Target, a rosid COG complex component COG2 C-terminal domain-containing protein (possibly a single domain of it): MQTFLDGERTSRYLASETKKEILLCAATEITDRYYELASDLVSVSRKTESSLQKIRLSAQRRAGASSDIADNNVSDTDKMCMQLFLDIQEYARNLFALGVEAVNIASYRSLWQCVAPADKQNTIKL

Starting design, a 64-residue minibinder: MSEEMQELVRRVGKEFREILKELFSSIPYVSSEERQRLLKAFSAWLDMPLDEKIEREERRERNN

This is the structural model for those sequences.
């Protein structure tokens, strides 16, 4: 990087741009880790839910009839994704307060795709 | 939500809070006070029940 000789005014401008770049790099690393964590959880949740459904069906056959399964209308994975979807939106608001637009981070877009319901997938603005 | 799914969600929230603490503690240009304020606010959001998160989001959409 070339150094300018007009010290203080150029340094203030360059420091401001460097601060933005450092914040974006830090936010990108955090978002990368968040995406890895969330995608693993969604995968584990779907596998766990599939296994639990198989056990429930086996138990129903032995018991004769099962009457009430709470949350039968919305899967546990769908509830978890809804919670994560709300969480990543609040996270993006926190990043915006720091001056970082989360939609400019590739892993944030991947995180949105991972947890947003189908009808909300296109509501992310670049 | 089943107890197994609730435990998975709690684990993710705890791990994410630890990631945030580690990374925000190393960011220059954000004061220690501002980092703690952000971590506290987001941690409170993560601990909030899903029904309350939904209600707050719906209210925000009406008011914007």
């Amino acid at each position: 990087m070339q150094t300018f000789l007009d010290g203080e005014r150029t340094s203030r401008y360059l420091a401001s741009e460097t601060k933005k770049e450092i914040l974006l790099c830090a936010a990108t690393e955090i978002t990368d880790r968040y995406y890895e964590l969330a995608s693993d959880l969604v995968s584990v949740s779907r596998k766990t839910e599939s296994s639990l459904q198989k056990i429930r069906l086996s138990a129903q056959r032995r018991a004769g009839a099962s009457s009430d399964i709470a949350d039968n209308n919305v899967s546990d994975t769908d509830k978890m994704c809804m919670q994560l979807f709300l969480d990543i939106q609040e996270y993006a608001r926190n990043l915006f307060a720091l001056g970082v637009e989360a939609v400019n981070i590739a892993s944030y877009r991947s995180l949105w795709q991972c947890v947003a319901p189908a009808d909300k997938q296109n509501t992310i603005k670049l | 939500m089943s107890e197994e799914m609730q435990e998975l969600v709690r684990r993710v929230g705890k791990e994410f809070r630890e990631i945030l603490k580690e990374l925000f503690s190393s960011i220059p240009y954000v004061s220690s006070e501002e980092r703690q304020r952000l971590l506290k606010a987001f941690s409170a959001w993560l601990d909030m029940p899903l029904d309350e998160k939904i209600e707050r989001e719906e209210r925000r959409e009406r008011n914007n």

The site is a helical surface of the target. It presents hydrophobic and aromatic side chains, including Ile30, Tyr34, Leu37, Leu41, Tyr91 and Leu98, alongside the charged Arg33, Asp76, Asp87, Glu90 and Arg93. The binder meets it with three helices and adjoining loops. All structures and outcomes described here are computational predictions, and none has been measured. Every edit is to the binder, and each round is compared with the working design, the best obtained up to that point.

Round 1 makes the edit Trp45→Tyr in helix 2, and predicted binding is improved. Tryptophan lies against target Leu86, Asp87 and Glu90 and donates a hydrogen bond to Asp87. Tyrosine covers the same residues without that bond. The smaller ring may fit more comfortably, although the contacts do not account for the gain. Tyr45 enters the working design.

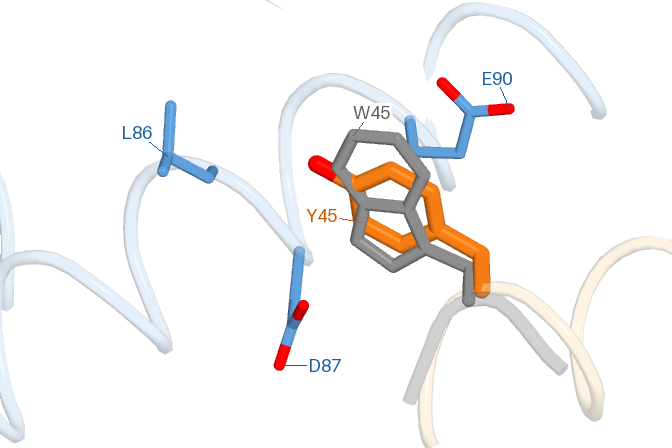
Trp45→Tyr beside target Leu86, Asp87 and Glu90, with the old side chain in gray, the new one in orange and target residues in blue. Here and below, any dashes link polar atoms that lie close in one sampled model; a bond that most other predictions lack is treated as absent in the text.

Round 2 tests Met1→Asp at the N-terminus, and the variant is expected to be a weaker binder. Methionine rests on target Asp76, Lys79 and Met80, whereas aspartate finds no lasting partner. A short, acidic side chain probably cannot replace that nonpolar cover and may be repelled by Asp76. Met1 stays.

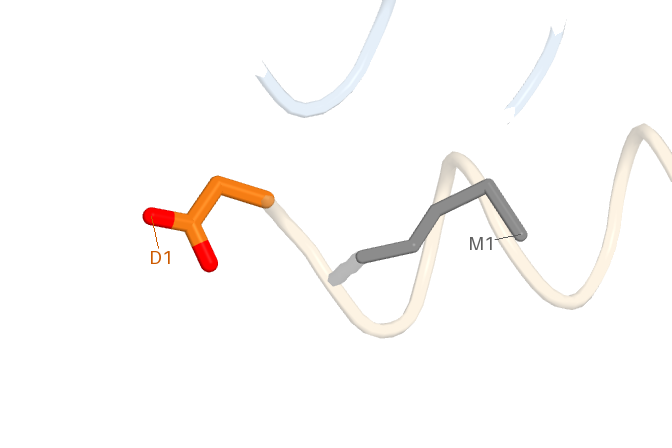
Met1→Asp, with the old binder superposed on the new pose and no target residue near enough to draw.

In round 3, Phe16→Asn in helix 1 is predicted to be severely damaging. The phenyl ring sits among target Ile30, Tyr34 and Tyr91, while asparagine only grazes Tyr34. Farther along the binder, Ile27 and Tyr29 lose contact with target Ala26 and Ile22, respectively. A small polar amide presumably leaves this hydrophobic patch unfilled and loosens the neighboring interface. Phe16 is retained.

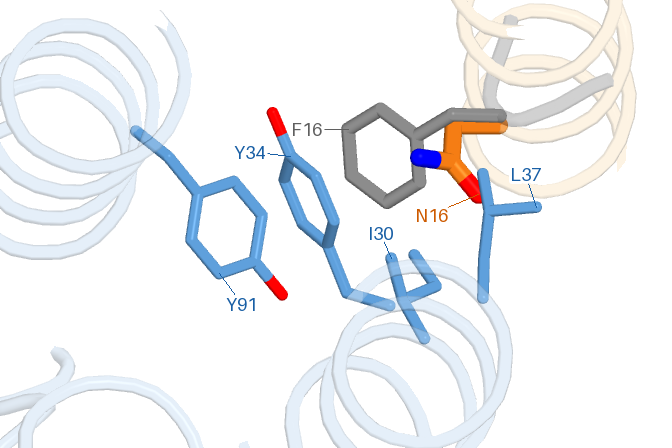
Phe16→Asn with target Ile30, Tyr34, Leu37 and Tyr91.

Round 4 introduces Lys53→Val in helix 3, which is far inferior by the score. Lysine forms a salt bridge with target Asp87, and valine has neither the charge nor the reach to do so. The variant cannot be placed on the target with confidence, so the importance of that pairing is an inference. The edit is dropped.

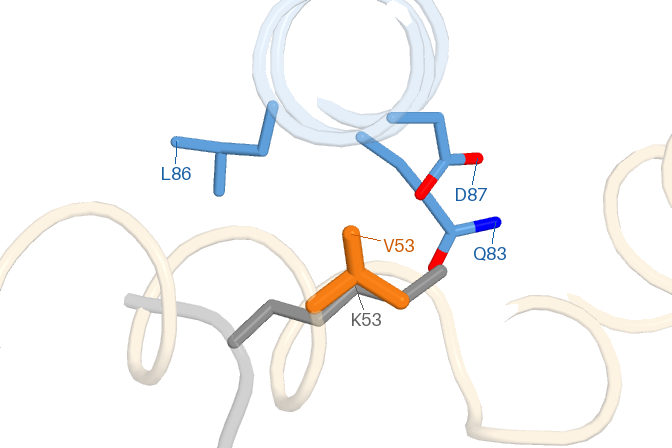
Lys53→Val near target Gln83, Leu86 and Asp87, with the variant superposed on the earlier pose.

Round 5 combines Glu15→Asp, Leu38→Phe and Leu50→Glu, one in each helix, and predicted binding is greatly reduced. In the working design, Glu15 touches target Leu37, Leu38 touches Leu98, and Leu50 lies across Lys79, Met82 and Gln83. No reliable arrangement emerges for the variant. Placing a charge against Met82 could be costly, but the three effects cannot be separated, and none of the edits is kept.

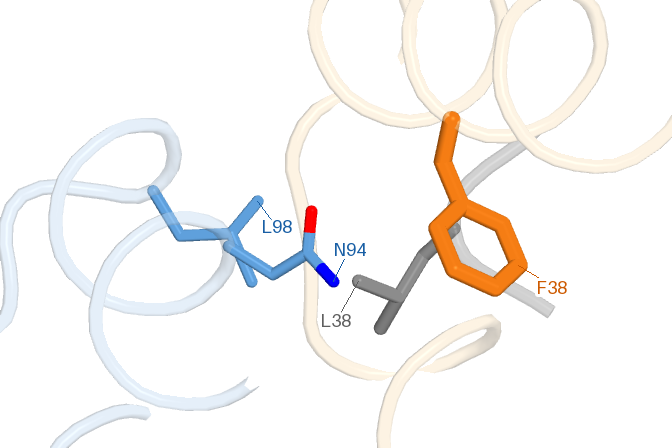
Leu38→Phe near target Asn94 and Leu98, with the variant superposed on the earlier pose.

With Glu15→Gln in round 6, predicted binding is essentially unchanged. Glutamine leans on target Leu37 as glutamate does, and binder Lys53 gains a hydrogen bond to target Gln83. The two side chains have much the same shape, which suggests that this helix 1 contact does not need a charge. The working design keeps Glu15.

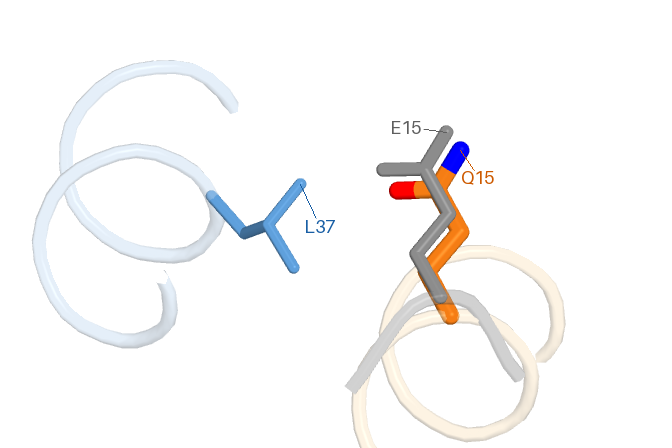
Glu15→Gln beside target Leu37.

Round 7 tests Leu46→Tyr in helix 2, and the variant is expected to be a much weaker binder. Both side chains lie against target Asp87, and binder Tyr45 even gains a hydrogen bond to the backbone of target Leu86. These contacts leave the loss unexplained, though a large, rigid ring may be hard to accommodate here. Leu46 remains.

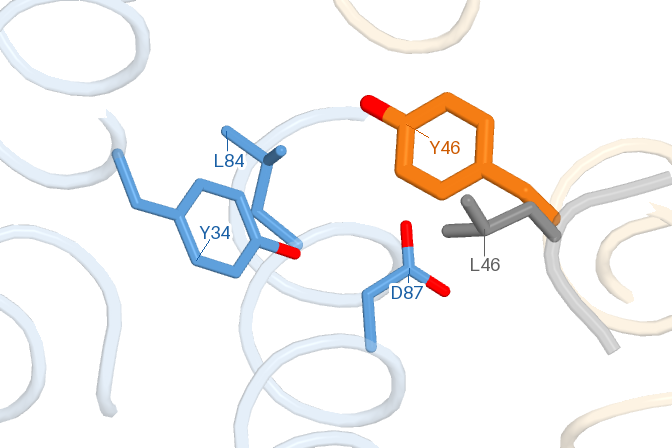
Leu46→Tyr with target Tyr34, Leu84 and Asp87.

In round 8, Leu50→Arg in helix 3 is inferior by the score, by a wide margin. Leucine spans target Lys79, Met82 and Gln83, but arginine retains only Gln83, and binder Ile19 parts from target Ile30. A positive charge is probably a poor match for a surface formed partly by methionine and lysine. The edit is discarded.

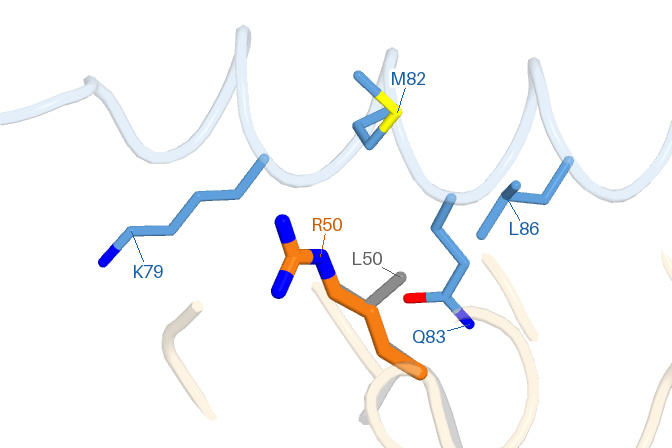
Leu50→Arg with target Lys79, Met82, Gln83 and Leu86.

Round 9 makes the edit Phe24→Tyr in helix 1, and predicted binding is reduced. Phenylalanine nestles against target Ile30 and Leu98, whereas tyrosine keeps only a marginal contact with Leu98. The added hydroxyl likely displaces the ring from these aliphatic partners, which cannot hydrogen-bond to it. Phe24 stays.

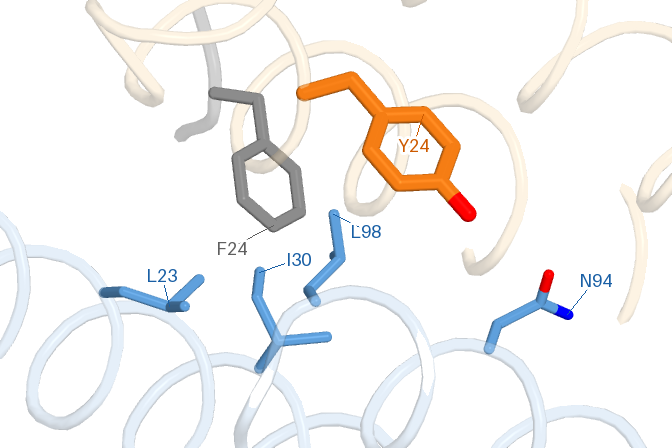
Phe24→Tyr with target Leu23, Ile30, Asn94 and Leu98.

Round 10 brings together Val12→Ile in helix 1 with Leu38→Val and Leu46→Phe in helix 2, a set predicted to be highly damaging. The original residues meet target Leu37 and Leu41 (position 12), Leu98 (position 38) and Asp87 (position 46). The variant's placement is too uncertain to supply new contacts. All three edits preserve hydrophobicity, so shape is a likely cause. The ring at position 46 recalls round 7, but it is not tested alone here. The set is dropped.

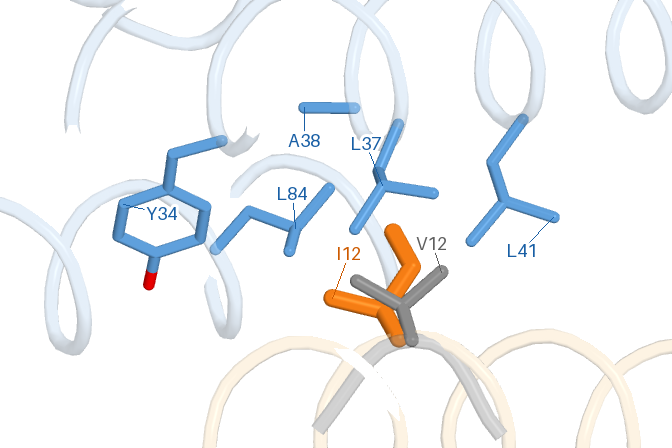
Val12→Ile with target Tyr34, Leu37, Ala38, Leu41 and Leu84.

Round 11 pairs Ile19→Tyr and Glu22→Tyr in helix 1 with Tyr45→Asn in helix 2, and the result is far inferior by the score. Tyr19 preserves the contacts with target Ile30 and Arg33. Tyr22 gives up the salt bridge to Arg33, which binder Glu15 now engages, and Asn45 scarcely reaches target Asp87 and Glu90 and leaves Leu86. Binder Ile27, Tyr29 and Phe42 also shed contacts, while Ala41 and Phe42 make new ones. Lost ring packing and a shifted interface may both contribute. The working design is unchanged.

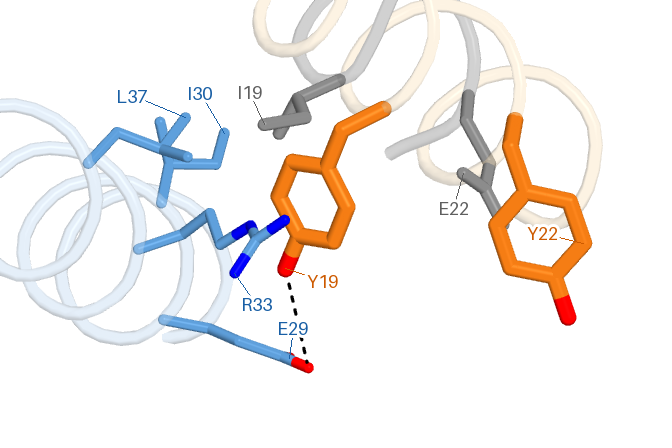
Ile19→Tyr and Glu22→Tyr with target Glu29, Ile30, Arg33 and Leu37.

Round 12 combines Gly13→Arg in helix 1, Val30→Leu in the following loop and Leu38→Phe in helix 2, and the variant is expected to be a stronger binder. Where glycine has no steady partner, arginine hydrogen-bonds to target Gln83 and forms a salt bridge with Asp87. Leu30 brushes target Leu23 and Leu98, which valine does not. Phe38 extends the contact with Leu98 to target Tyr91, Asn94 and Leu95. Binder Glu61 also pairs with target Lys120, although Glu22 releases target Arg33 and Tyr45 leaves target Leu86 and Asp87.

Charge complementarity and fuller hydrophobic packing are both plausible causes, and no single edit can be credited. The presence of Phe38 does suggest that the loss in round 5 involves its companion edits. All three are carried forward.

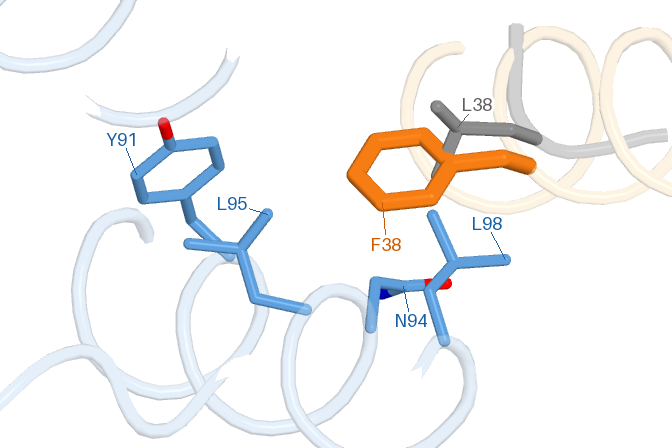
Leu38→Phe with target Tyr91, Asn94, Leu95 and Leu98.

Round 13 tests Met1→Tyr at the N-terminus, Leu23→Met in helix 1 and Phe38→Met in helix 2, and predicted binding is sharply reduced. Tyr1 leaves target Asp76 but hydrogen-bonds to Gln83 and to the backbone of Lys79 and Met80. Met23 trades target Glu29 for Ala26 while keeping Ile30, and Met38 holds only target Leu98. The bridge from binder Arg13 to target Asp87 disappears, and binder Phe16 and Phe24 both leave target Ile30. The new hydrogen bonds apparently cannot offset these losses, and the edits are discarded.

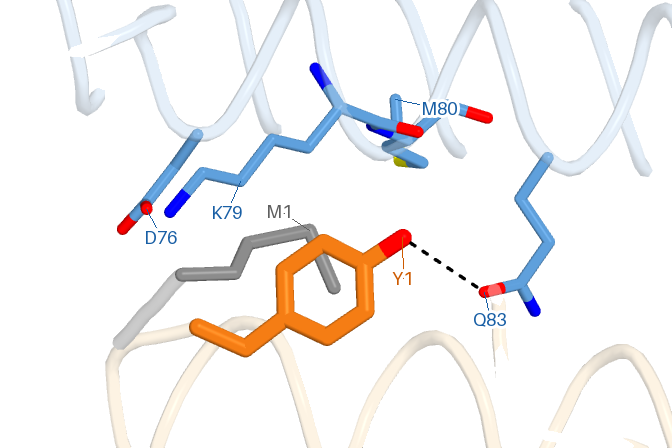
Met1→Tyr with target Asp76, Lys79, Met80 and Gln83.

In round 14, Phe42→Lys and Leu46→Arg in helix 2, together with Ile54→Met in helix 3, are predicted to be strongly damaging. Beforehand, Phe42 lies on target Glu90 and Tyr91, Leu46 meets Asp87, and Ile54 skims Met82 and Leu86. The variant has no dependable docked structure. Although the new positive charges might seem to suit the target's acids, they replace nonpolar side chains that probably support the packing. The individual contributions are unresolved, and none of the edits is kept.

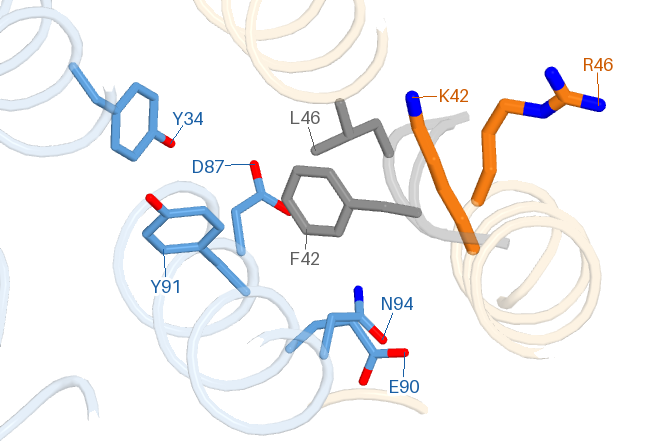
Phe42→Lys and Leu46→Arg with target Tyr34, Asp87, Glu90, Tyr91 and Asn94.

Round 15 adds Ser26→Glu in helix 1 and makes the reversions Phe38→Leu and Tyr45→Trp in helix 2, giving a variant that is inferior by the score. Neither residue at position 26 engages the target steadily. Trp45 recovers target Leu86 and Asp87, including the hydrogen bond, but Leu38 touches only target Leu98, and binder Arg13 loses its bridge to Asp87. As in round 13, the decline accompanies removal of the ring at position 38, which supports a role for it without isolating one. The working design stands.

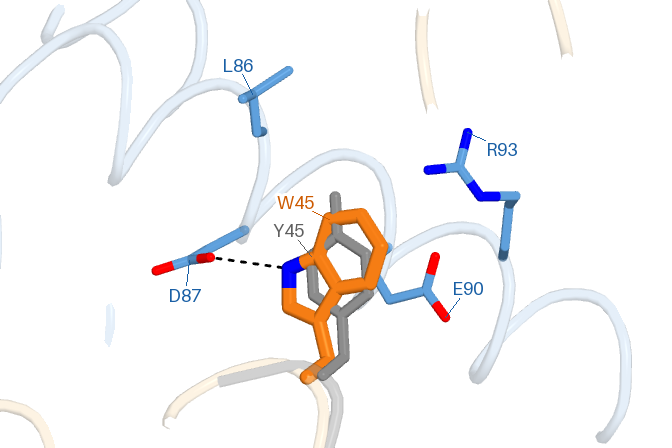
Tyr45→Trp with target Leu86, Asp87, Glu90 and Arg93.

Round 16 introduces Glu61→Met near the end of helix 3, and the edit is predicted to be tolerated, with little change either way. The salt bridge to target Lys120 is lost, and methionine makes no persistent contact in its place. This ion pair probably contributes little, as is common for those exposed to solvent. Glu61 is left in place.

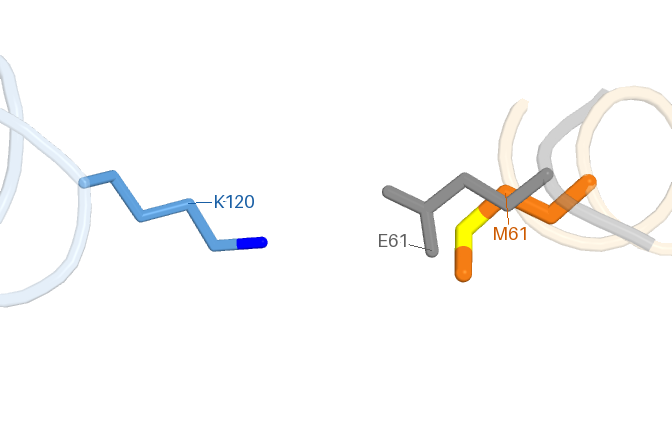
Glu61→Met near target Lys120.

In round 17, Leu23→Val in helix 1 is predicted to be advantageous. Valine keeps the contacts with target Glu29 and Ile30 and adds Ala26. Binder Val12 now meets target Tyr34, and Glu22 regains its salt bridge with target Arg33. The shorter side chain may let the helix settle more closely against the target. Val23 joins the working design.

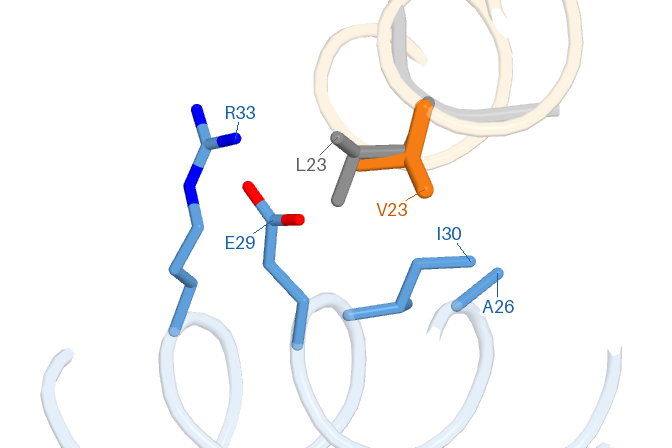
Leu23→Val with target Ala26, Glu29, Ile30 and Arg33.

Round 18 makes the edit Ala41→Ser in helix 2, and predicted binding is about the same. Either residue makes only glancing contact with target Asn94, so the hydroxyl appears to have little to gain or disturb. Ala41 is retained.

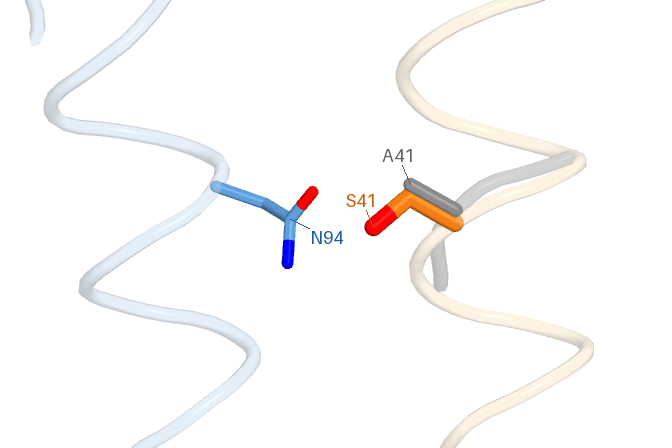
Ala41→Ser beside target Asn94.

The best design overall is that of round 17, carrying Gly13→Arg, Leu23→Val, Val30→Leu, Leu38→Phe and Trp45→Tyr. It is far superior to the starting design by the score, and its interface is predicted with confidence.

Final sequence: MSEEMQELVRRVRKEFREILKEVFSSIPYLSSEERQRFLKAFSAYLDMPLDEKIEREERRERNN

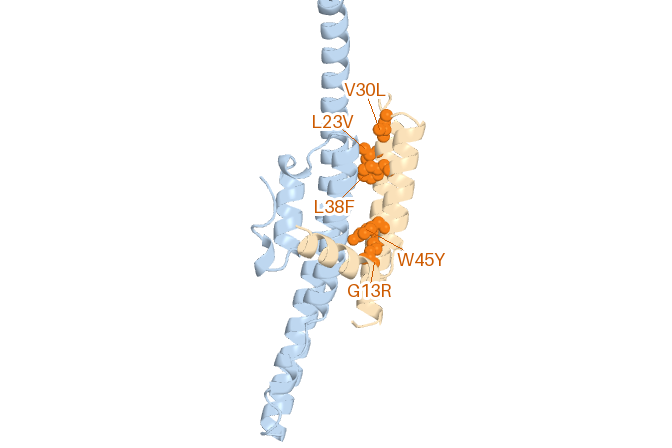
The final complex, with the target in pale blue, the binder in pale orange and side chains that differ from the start as orange spheres.

For this target, the predictions favor nonpolar rings over the hydrophobic surface around its Ile30, Tyr34, Tyr91 and Leu98. Single edits support phenylalanine at binder positions 16 and 24, while the case for it at 38 and 42 rests on combined edits. Close fit appears to matter more than bulk, with valine preferred to leucine at 23 and tyrosine to tryptophan at 45. Leucine suits positions 46 and 50, and methionine suits position 1. Target Asp87 is best met by long, basic side chains, namely binder Lys53 and, less certainly, Arg13. Binder positions 15, 41 and 61 accept the substitutions tested singly, without predicted benefit.

The predictions disfavor a small polar residue at binder position 16, a ring hydroxyl at 24, an aromatic side chain at 46, charge at 50, aspartate at 1 and loss of the lysine at 53. Extra hydrogen bonds do not by themselves improve predicted binding, and the favored designs keep hydrophobic packing and the pairing with target Asp87 together.